Side-chain changes in a nanobody directed at the repressor YvoA

The surface that the nanobody covered on the HTH-type transcriptional repressor YvoA was made up mainly of β-strands, bordered by loops and a few helical residues. It offered exposed backbone, a set of nonpolar side chains and several charged groups. All structures and binding effects described here came from computation, and none was measured.

The target sequence was: MAATDIIERVRTALAGSSADIPLYKRLKAALEQVILSNALHAGERLPGERILADALGLSRVTVRKSFALLQEDGLLSRRHGARTEIASKVEKTLSTLTSFSEDIRSRGMEPGCIWLSKLISRPSPTEMMALGIGGSEQILRMQRIRTADGKPIAIEIASVPQRYLPAPELVGNSLYEALEARGFLPQRAVQRMRTRAASREDSERLACPPAAPLLVTERRCFLAQGEVVEYCETRYRGDVYDFVFELQR

The starting nanobody sequence was: EVQLVESGGGLVQPGRSLTLSCAASGFTVSKAPMGWYRQAPGKQRELVALIWVEYTLYADSVKGRFTISRDNAKNSIYLQMNSLRPEDTALYYCAKGKQPNYWDPDESLLYWGQGTQVTVSS

Co-folded model of the target and the binder:
Amino acid sequence: MAATDIIERVRTALAGSSADIPLYKRLKAALEQVILSNALHAGERLPGERILADALGLSRVTVRKSFALLQEDGLLSRRHGARTEIASKVEKTLSTLTSFSEDIRSRGMEPGCIWLSKLISRPSPTEMMALGIGGSEQILRMQRIRTADGKPIAIEIASVPQRYLPAPELVGNSLYEALEARGFLPQRAVQRMRTRAASREDSERLACPPAAPLLVTERRCFLAQGEVVEYCETRYRGDVYDFVFELQR
Amino acid sequence: EVQLVESGGGLVQPGRSLTLSCAASGFTVSKAPMGWYRQAPGKQRELVALIWVEYTLYADSVKGRFTISRDNAKNSIYLQMNSLRPEDTALYYCAKGKQPNYWDPDESLLYWGQGTQVTVSS
Repeated sequence: MAATDIIERVRTALAGSSADIPLYKRLKAALEQVILSNALHAGERLPGERILADALGLSRVTVRKSFALLQEDGLLSRRHGARTEIASKVEKTLSTLTSFSEDIRSRGMEPGCIWLSKLISRPSPTEMMALGIGGSEQILRMQRIRTADGKPIAIEIASVPQRYLPAPELVGNSLYEALEARGFLPQRAVQRMRTRAASREDSERLACPPAAPLLVTERRCFLAQGEVVEYCETRYRGDVYDFVFELQR
Repeated sequence: EVQLVESGGGLVQPGRSLTLSCAASGFTVSKAPMGWYRQAPGKQRELVALIWVEYTLYADSVKGRFTISRDNAKNSIYLQMNSLRPEDTALYYCAKGKQPNYWDPDESLLYWGQGTQVTVSS
């Protein structure tokens, strides 16, 4: 779509919005409408902040605020250089899967990690079913505590078939960087969310009261060919962490 | 250059207390995860306690008896060891994560002190 067509669509959407709403929110909504209308594909670019501000007669601060909100919502990305691009579902899903650090930073906190273990093991029955493997195939099981400003937020237990990650030493700060380096970048994930009360072990590791409410996610990550490359269970402190979803028809 | 210097070890009777200290240089203790490890003769090195900001984690064998703490003004961490037992006899090491905001028990990812001996004998 040409830049002038994008600007005109945004102008039309902006003109139809309520003047009682702050301008940066009106612009954010207008840009979102253009993005969701399939007018732009993942990796395509919006006009730059300066160009859009000049064309719409808006301040650069207003445009920058709107872009920041769209990035927060996962509709724009700056990961491919300094340019702002439409986020792909794969990049958005992968950013969500590896985005604990980004989510914590977006909340104004410093992310961190305490690895508890990284071990080669036989799979549990749950891991066998989730990964689609037999009991004789080994996995790398990795346990860590995720922190924000030094406070524990979550316990994460990730399991990867050994054929994708043969040794604990290959995993440093980022599991997905380790997988990517070996050519096994996850392309899709399915995630289920449940609740549970903190066990004694959970409470000690998370520094939370006994039986404190936890949000529990179970995620399976898939390669392009449909093989499951990772199974991950994460137990979040429900009193300090939430999940925000935007739903549309 | 990161340096960790442990002190305060010694011979003590069972049931007594001892305080270990670790003076750090080359970095600020409040900005890094730090911990105490111990190694008894013939055994593997094990984590005793970890501190980072306000989070602490203890080995089950020392919970309720040992307390890790930090003094930012002295750029030091401490291990208060109460109700000492003969099985607490070990060489105690101070350790620091090599990366900010990251702790990994892989020994290659930690800076280590020289250690201080604690002997608990009846």

Residues were numbered sequentially along each chain, without an antibody numbering scheme. In the starting model, CDR3 of the binder lay along the target strand bearing C113 and W115, while CDR2 rested against target residues that included I114, T147 and G150. Each variant carried one change and was compared with the parent, meaning the best design up to that point.

P105W, in CDR3, was predicted to render the binder less potent at binding the target than the parent. The proline had rested against target W115, and with tryptophan no reliable binding pose emerged. A compact residue that restrains the loop may suit this spot better than a bulky indole.

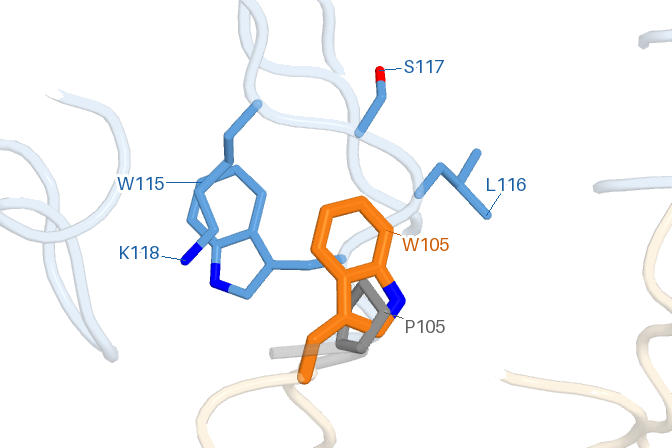
P105W near target W115, L116, S117 and K118, with the old side chain in gray, the new one in orange and target residues in blue. Each close-up shows one of several predicted models, with close polar atoms joined by dashes; a bond that most other predictions lack is treated as absent in the text.

The Y102W variant, also altered in CDR3, was expected to bind less avidly than the parent. The tyrosine had fitted against target C113, W115, G172 and N173, and had hydrogen-bonded to W115 and the backbone of G172. The variant could not be placed with confidence. Tryptophan is aromatic too, but it is larger and has no hydroxyl, so it probably could not reproduce that arrangement.

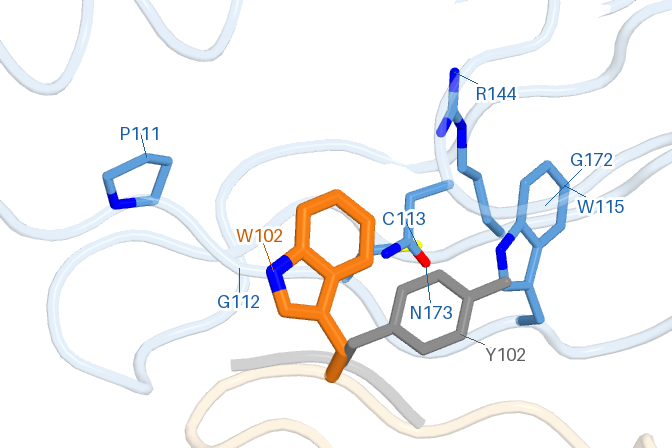
Y102W among target residues including C113, W115, G172 and N173.

The L57N variant, built from the parent by a change in CDR2, was modelled as much the weaker binder. Leucine had only grazed target L116, and the asparagine variant had no dependable pose. So light a contact does not explain so large a loss, although the leucine may have helped to support its own loop.

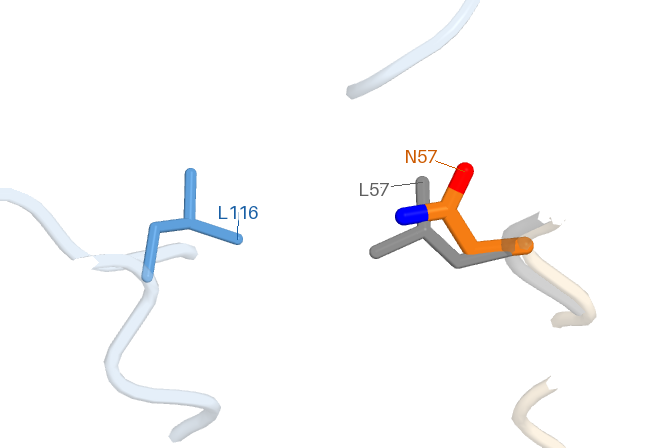
L57N beside target L116, with the variant laid onto the earlier design's pose.

For Y102D, the computed effect on binding was a severe impairment. The change removed the ring that had lain against target C113 and W115, and the binder's position became uncertain. A short carboxylate is costly to shield from water, and presumably could neither fill the space nor reach the tyrosine's hydrogen-bond partners.

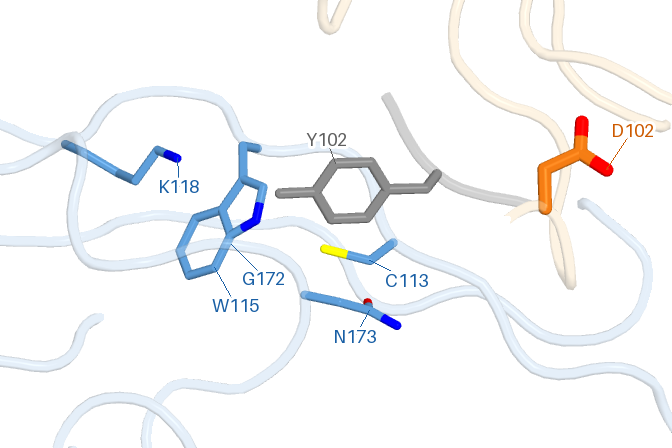
Y102D overlaid on the earlier design's pose, near target C113, W115, K118, G172 and N173.

D104V, in CDR3, was predicted to leave the binder far less potent at binding than the parent. The aspartate had leaned on target W115 and formed a salt bridge with target K118. No trustworthy pose was obtained with valine, whose inability to pair with the lysine was a plausible cause.

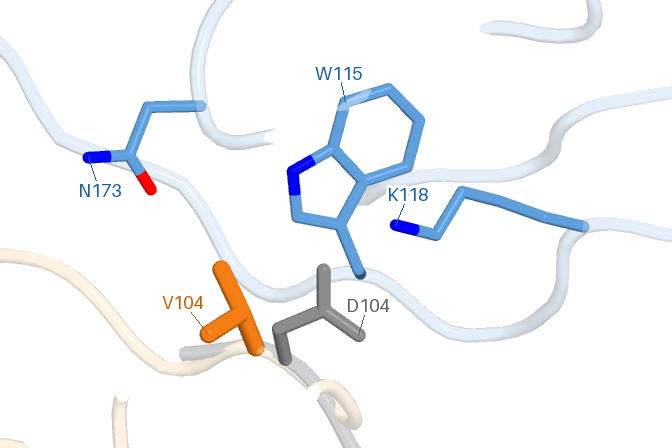
D104V with target W115, K118 and N173.

The D106N variant was expected to bind more avidly than the parent, and the change was carried forward. Both side chains at this CDR3 position only brushed target E169, while elsewhere binder W52 lost its packing against target G112 and T147. No new contact accounted for the gain. A small neutral amide may simply have been more comfortable than a carboxylate near the glutamate.

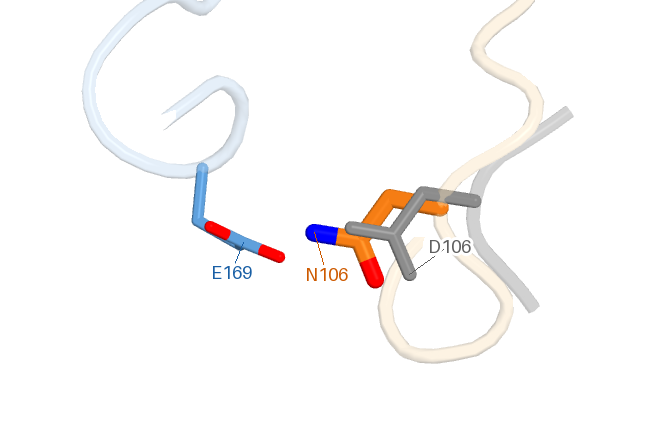
D106N beside target E169.

The P33I variant was built on the parent carrying D106N and was modelled as the stronger binder, so it became the new parent. Neither residue at this CDR1 position made a lasting contact with the target, but binder W52 now reached target I114. The benefit was probably indirect, perhaps through a change in how CDR1 supported CDR2.

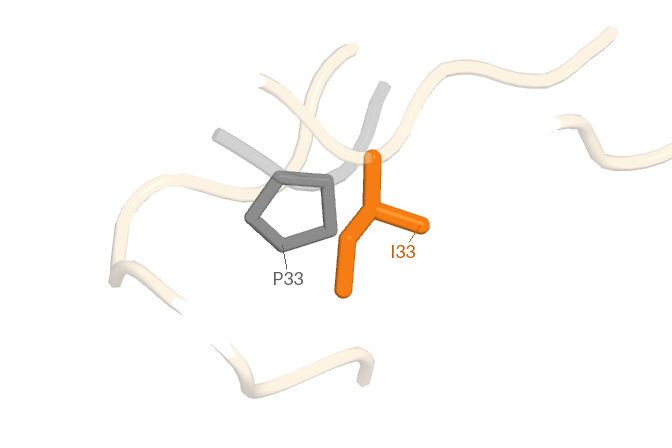
P33I, with no target residue close enough to be drawn.

For W103V, in CDR3, the computed effect was an impairment. Valine kept the backbone-to-backbone hydrogen bonds with target C113 and W115 but lost the tryptophan's contact with target I114. Binder D60 also ceased to lie near the like charge of target E204. Backbone pairing alone thus appeared insufficient, suggesting that the broad indole made a contribution of its own.

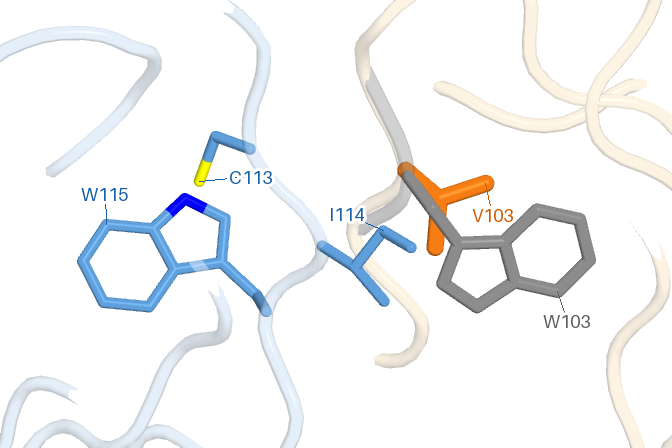
W103V alongside target C113, I114 and W115.

N106K was predicted to make the binder less potent at binding than the parent. Where asparagine had scarcely met target E169, lysine formed a hydrogen bond to its backbone, and binder D60 no longer sat close to target E204. These seemingly helpful differences do not explain the result. Of the three residues examined here, the small neutral one fared best, so opposing the glutamate's charge was not enough.

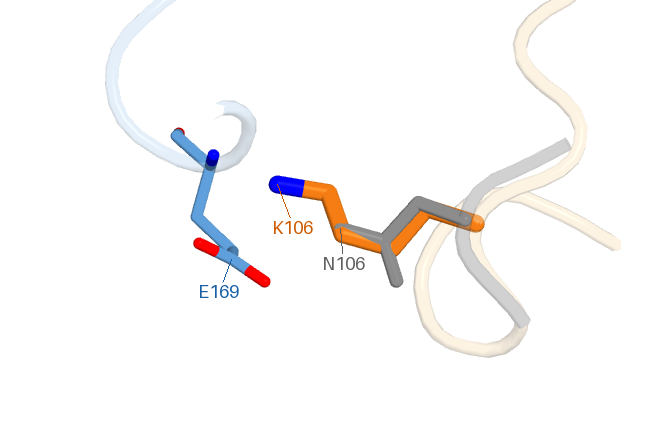
N106K beside target E169.

The Y102I variant was expected to bind far less avidly than the parent. In place of the tyrosine's packing and its hydrogen bonds to target W115 and G172, the model gave no settled pose. With tryptophan and aspartate also disfavored, the site seemed to need the particular combination of a flat ring and a polar tip that tyrosine provides.

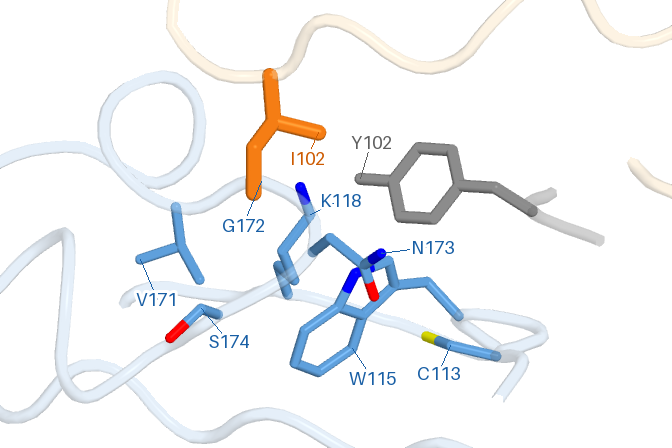
Y102I laid onto the earlier design's pose, among target residues including C113, W115, G172 and N173.

The Y55W variant, derived from the parent by a change in CDR2, was modelled as neither stronger nor weaker in binding and was not retained. Like tyrosine, tryptophan covered target I114, I145 and P152 and hydrogen-bonded to the backbone of target R205. A contact with target A207 disappeared, as did the close approach of binder D60 to target E204. This nonpolar patch apparently accepted either aromatic hydrogen-bond donor.

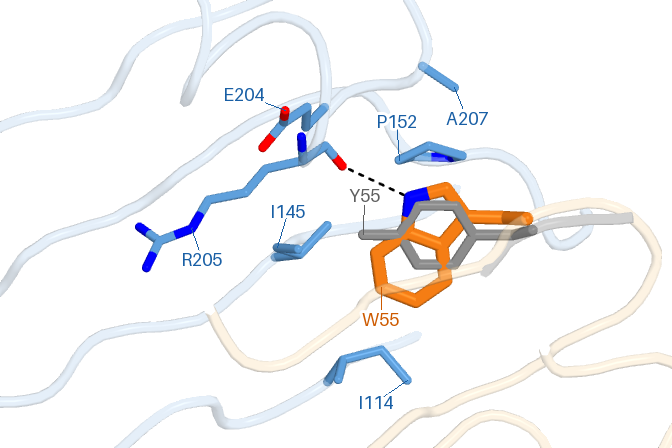
Y55W with target I114, I145, P152, E204, R205 and A207.

For D104V, now made in the parent carrying P33I/D106N, the computed effect was again a severe impairment. Valine still touched target W115, but the salt bridge to target K118 was gone. Binder Y102 also lost its packing against W115 and its hydrogen bonds to W115 and the G172 backbone. New hydrogen bonds from binder Q99 to target N173 and from binder N106 to K118 did not compensate. The aspartate may therefore have served both to pair with the lysine and to keep Y102 seated.

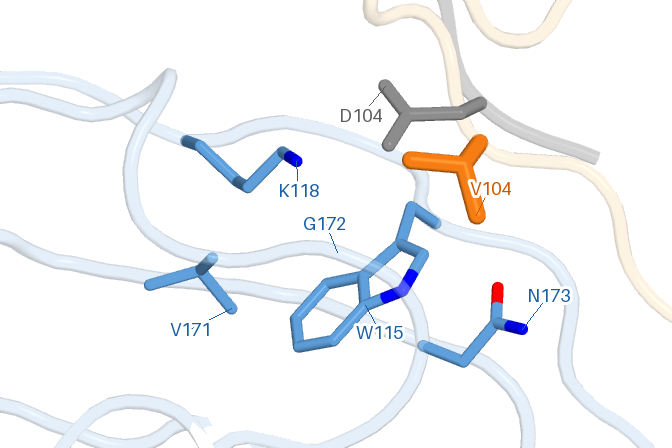
D104V with target W115, K118, V171, G172 and N173.

W103M was predicted to render the binder far less potent at binding than the parent. Methionine preserved the backbone hydrogen bonds with target C113 and W115 and also the contact with target I114, so the contacts leave the loss unexplained. Taken together with valine, it suggested that the size and rigidity of the indole mattered more than merely touching I114.

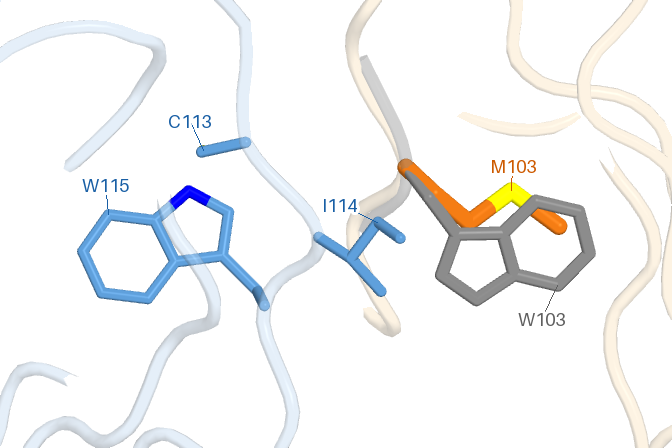
W103M alongside target C113, I114 and W115.

The W52Y variant, altered in CDR2, was expected to bind more avidly than the parent and replaced it. In that parent, tryptophan had contacted target I114, T147 and G150, whereas tyrosine kept only T147 and G150. The smaller ring may have fitted more easily against this stretch of strand and loop, although no added contact supported that reading.

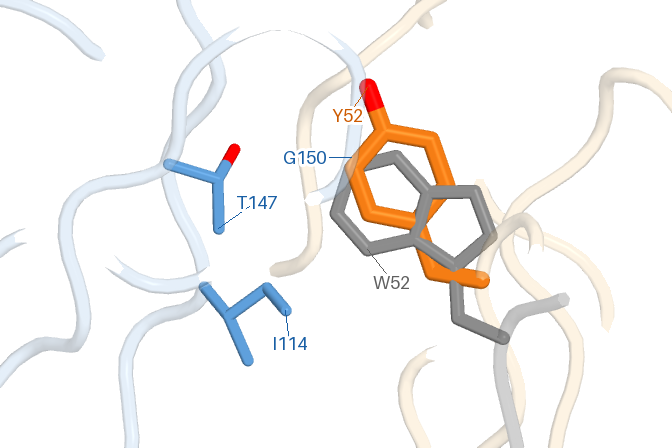
W52Y with target I114, T147 and G150.

The L50I variant was built from the parent carrying P33I/W52Y/D106N and was modelled as binding about equally well, so leucine stayed. At this CDR2 position, leucine had packed against target I114, which isoleucine only skimmed. The exact closeness of this nonpolar contact appeared to matter little.

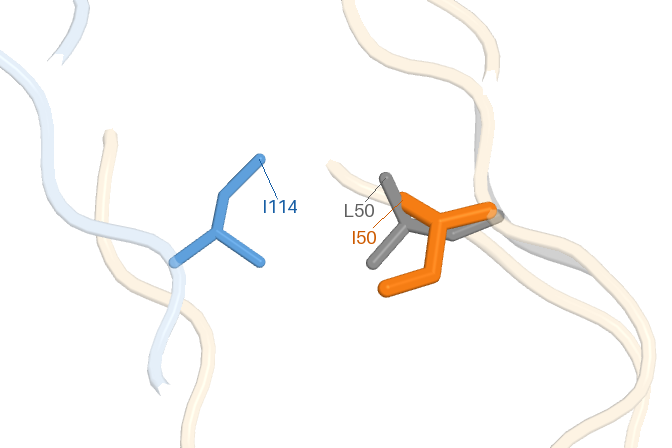
L50I beside target I114.

For D104Q, the computed effect on binding was a large impairment. Glutamine remained against target W115 and exchanged the salt bridge for hydrogen bonds to target K118, N173 and the backbone of G172. Binder Q99 gained a hydrogen bond to N173, and binder Y102 came to touch target G112. As with valine, however, Y102 lost its packing against W115 and its hydrogen bonds to W115 and G172. A nonpolar and a polar replacement had thus disturbed the same tyrosine, which pointed to a need for the short, charged aspartate.

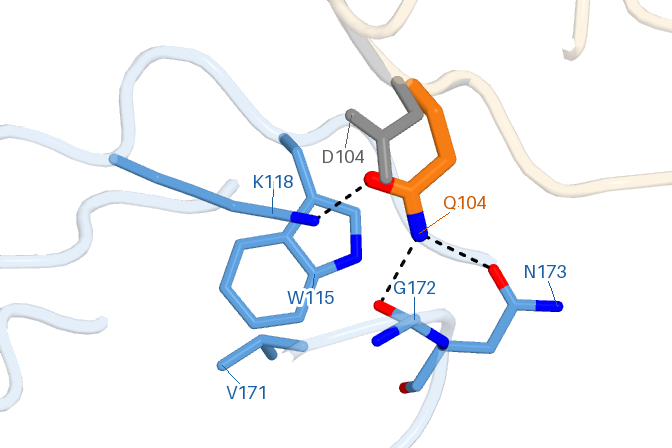
D104Q with target W115, K118, V171, G172 and N173.

The best design overall was P33I/W52Y/D106N, which was predicted to bind far better than the starting nanobody and had a confidently modelled interface.

Its sequence was: EVQLVESGGGLVQPGRSLTLSCAASGFTVSKAIMGWYRQAPGKQRELVALIYVEYTLYADSVKGRFTISRDNAKNSIYLQMNSLRPEDTALYYCAKGKQPNYWDPNESLLYWGQGTQVTVSS

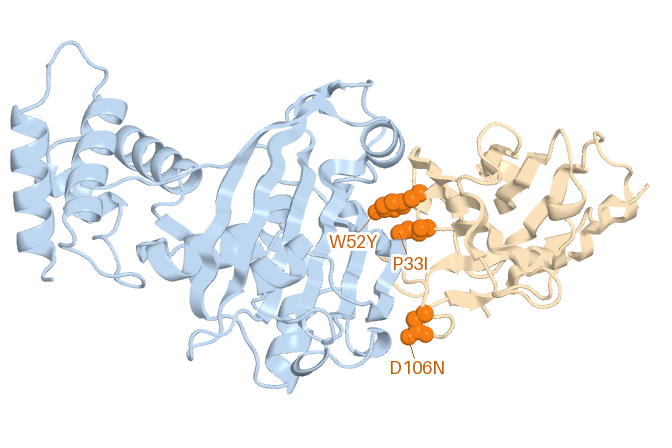
The whole final complex, with the target in pale blue, the binder in pale orange and the side chains of P33I/W52Y/D106N as orange spheres.

Overall, the predictions favored a binder whose CDR3 paired its backbone, through N101 and W103, with the target strand at C113 and W115. Along that segment they favored tyrosine at 102 to engage target W115 and G172, tryptophan at 103 over target I114, aspartate at 104 opposite target K118, and compact proline at 105. In CDR2 they preferred tyrosine to tryptophan at 52 and leucine to asparagine at 57, while accepting tyrosine or tryptophan at 55 and leucine or isoleucine at 50. Away from the main contacts, they favored isoleucine at 33 and neutral asparagine over either charged residue at 106. They argued against replacing the aromatic residues at 102 and 103, removing the charge at 104 or putting a bulky ring at 105, and against taking extra hydrogen bonds as a sign of improvement when those came at the expense of the contacts of Y102.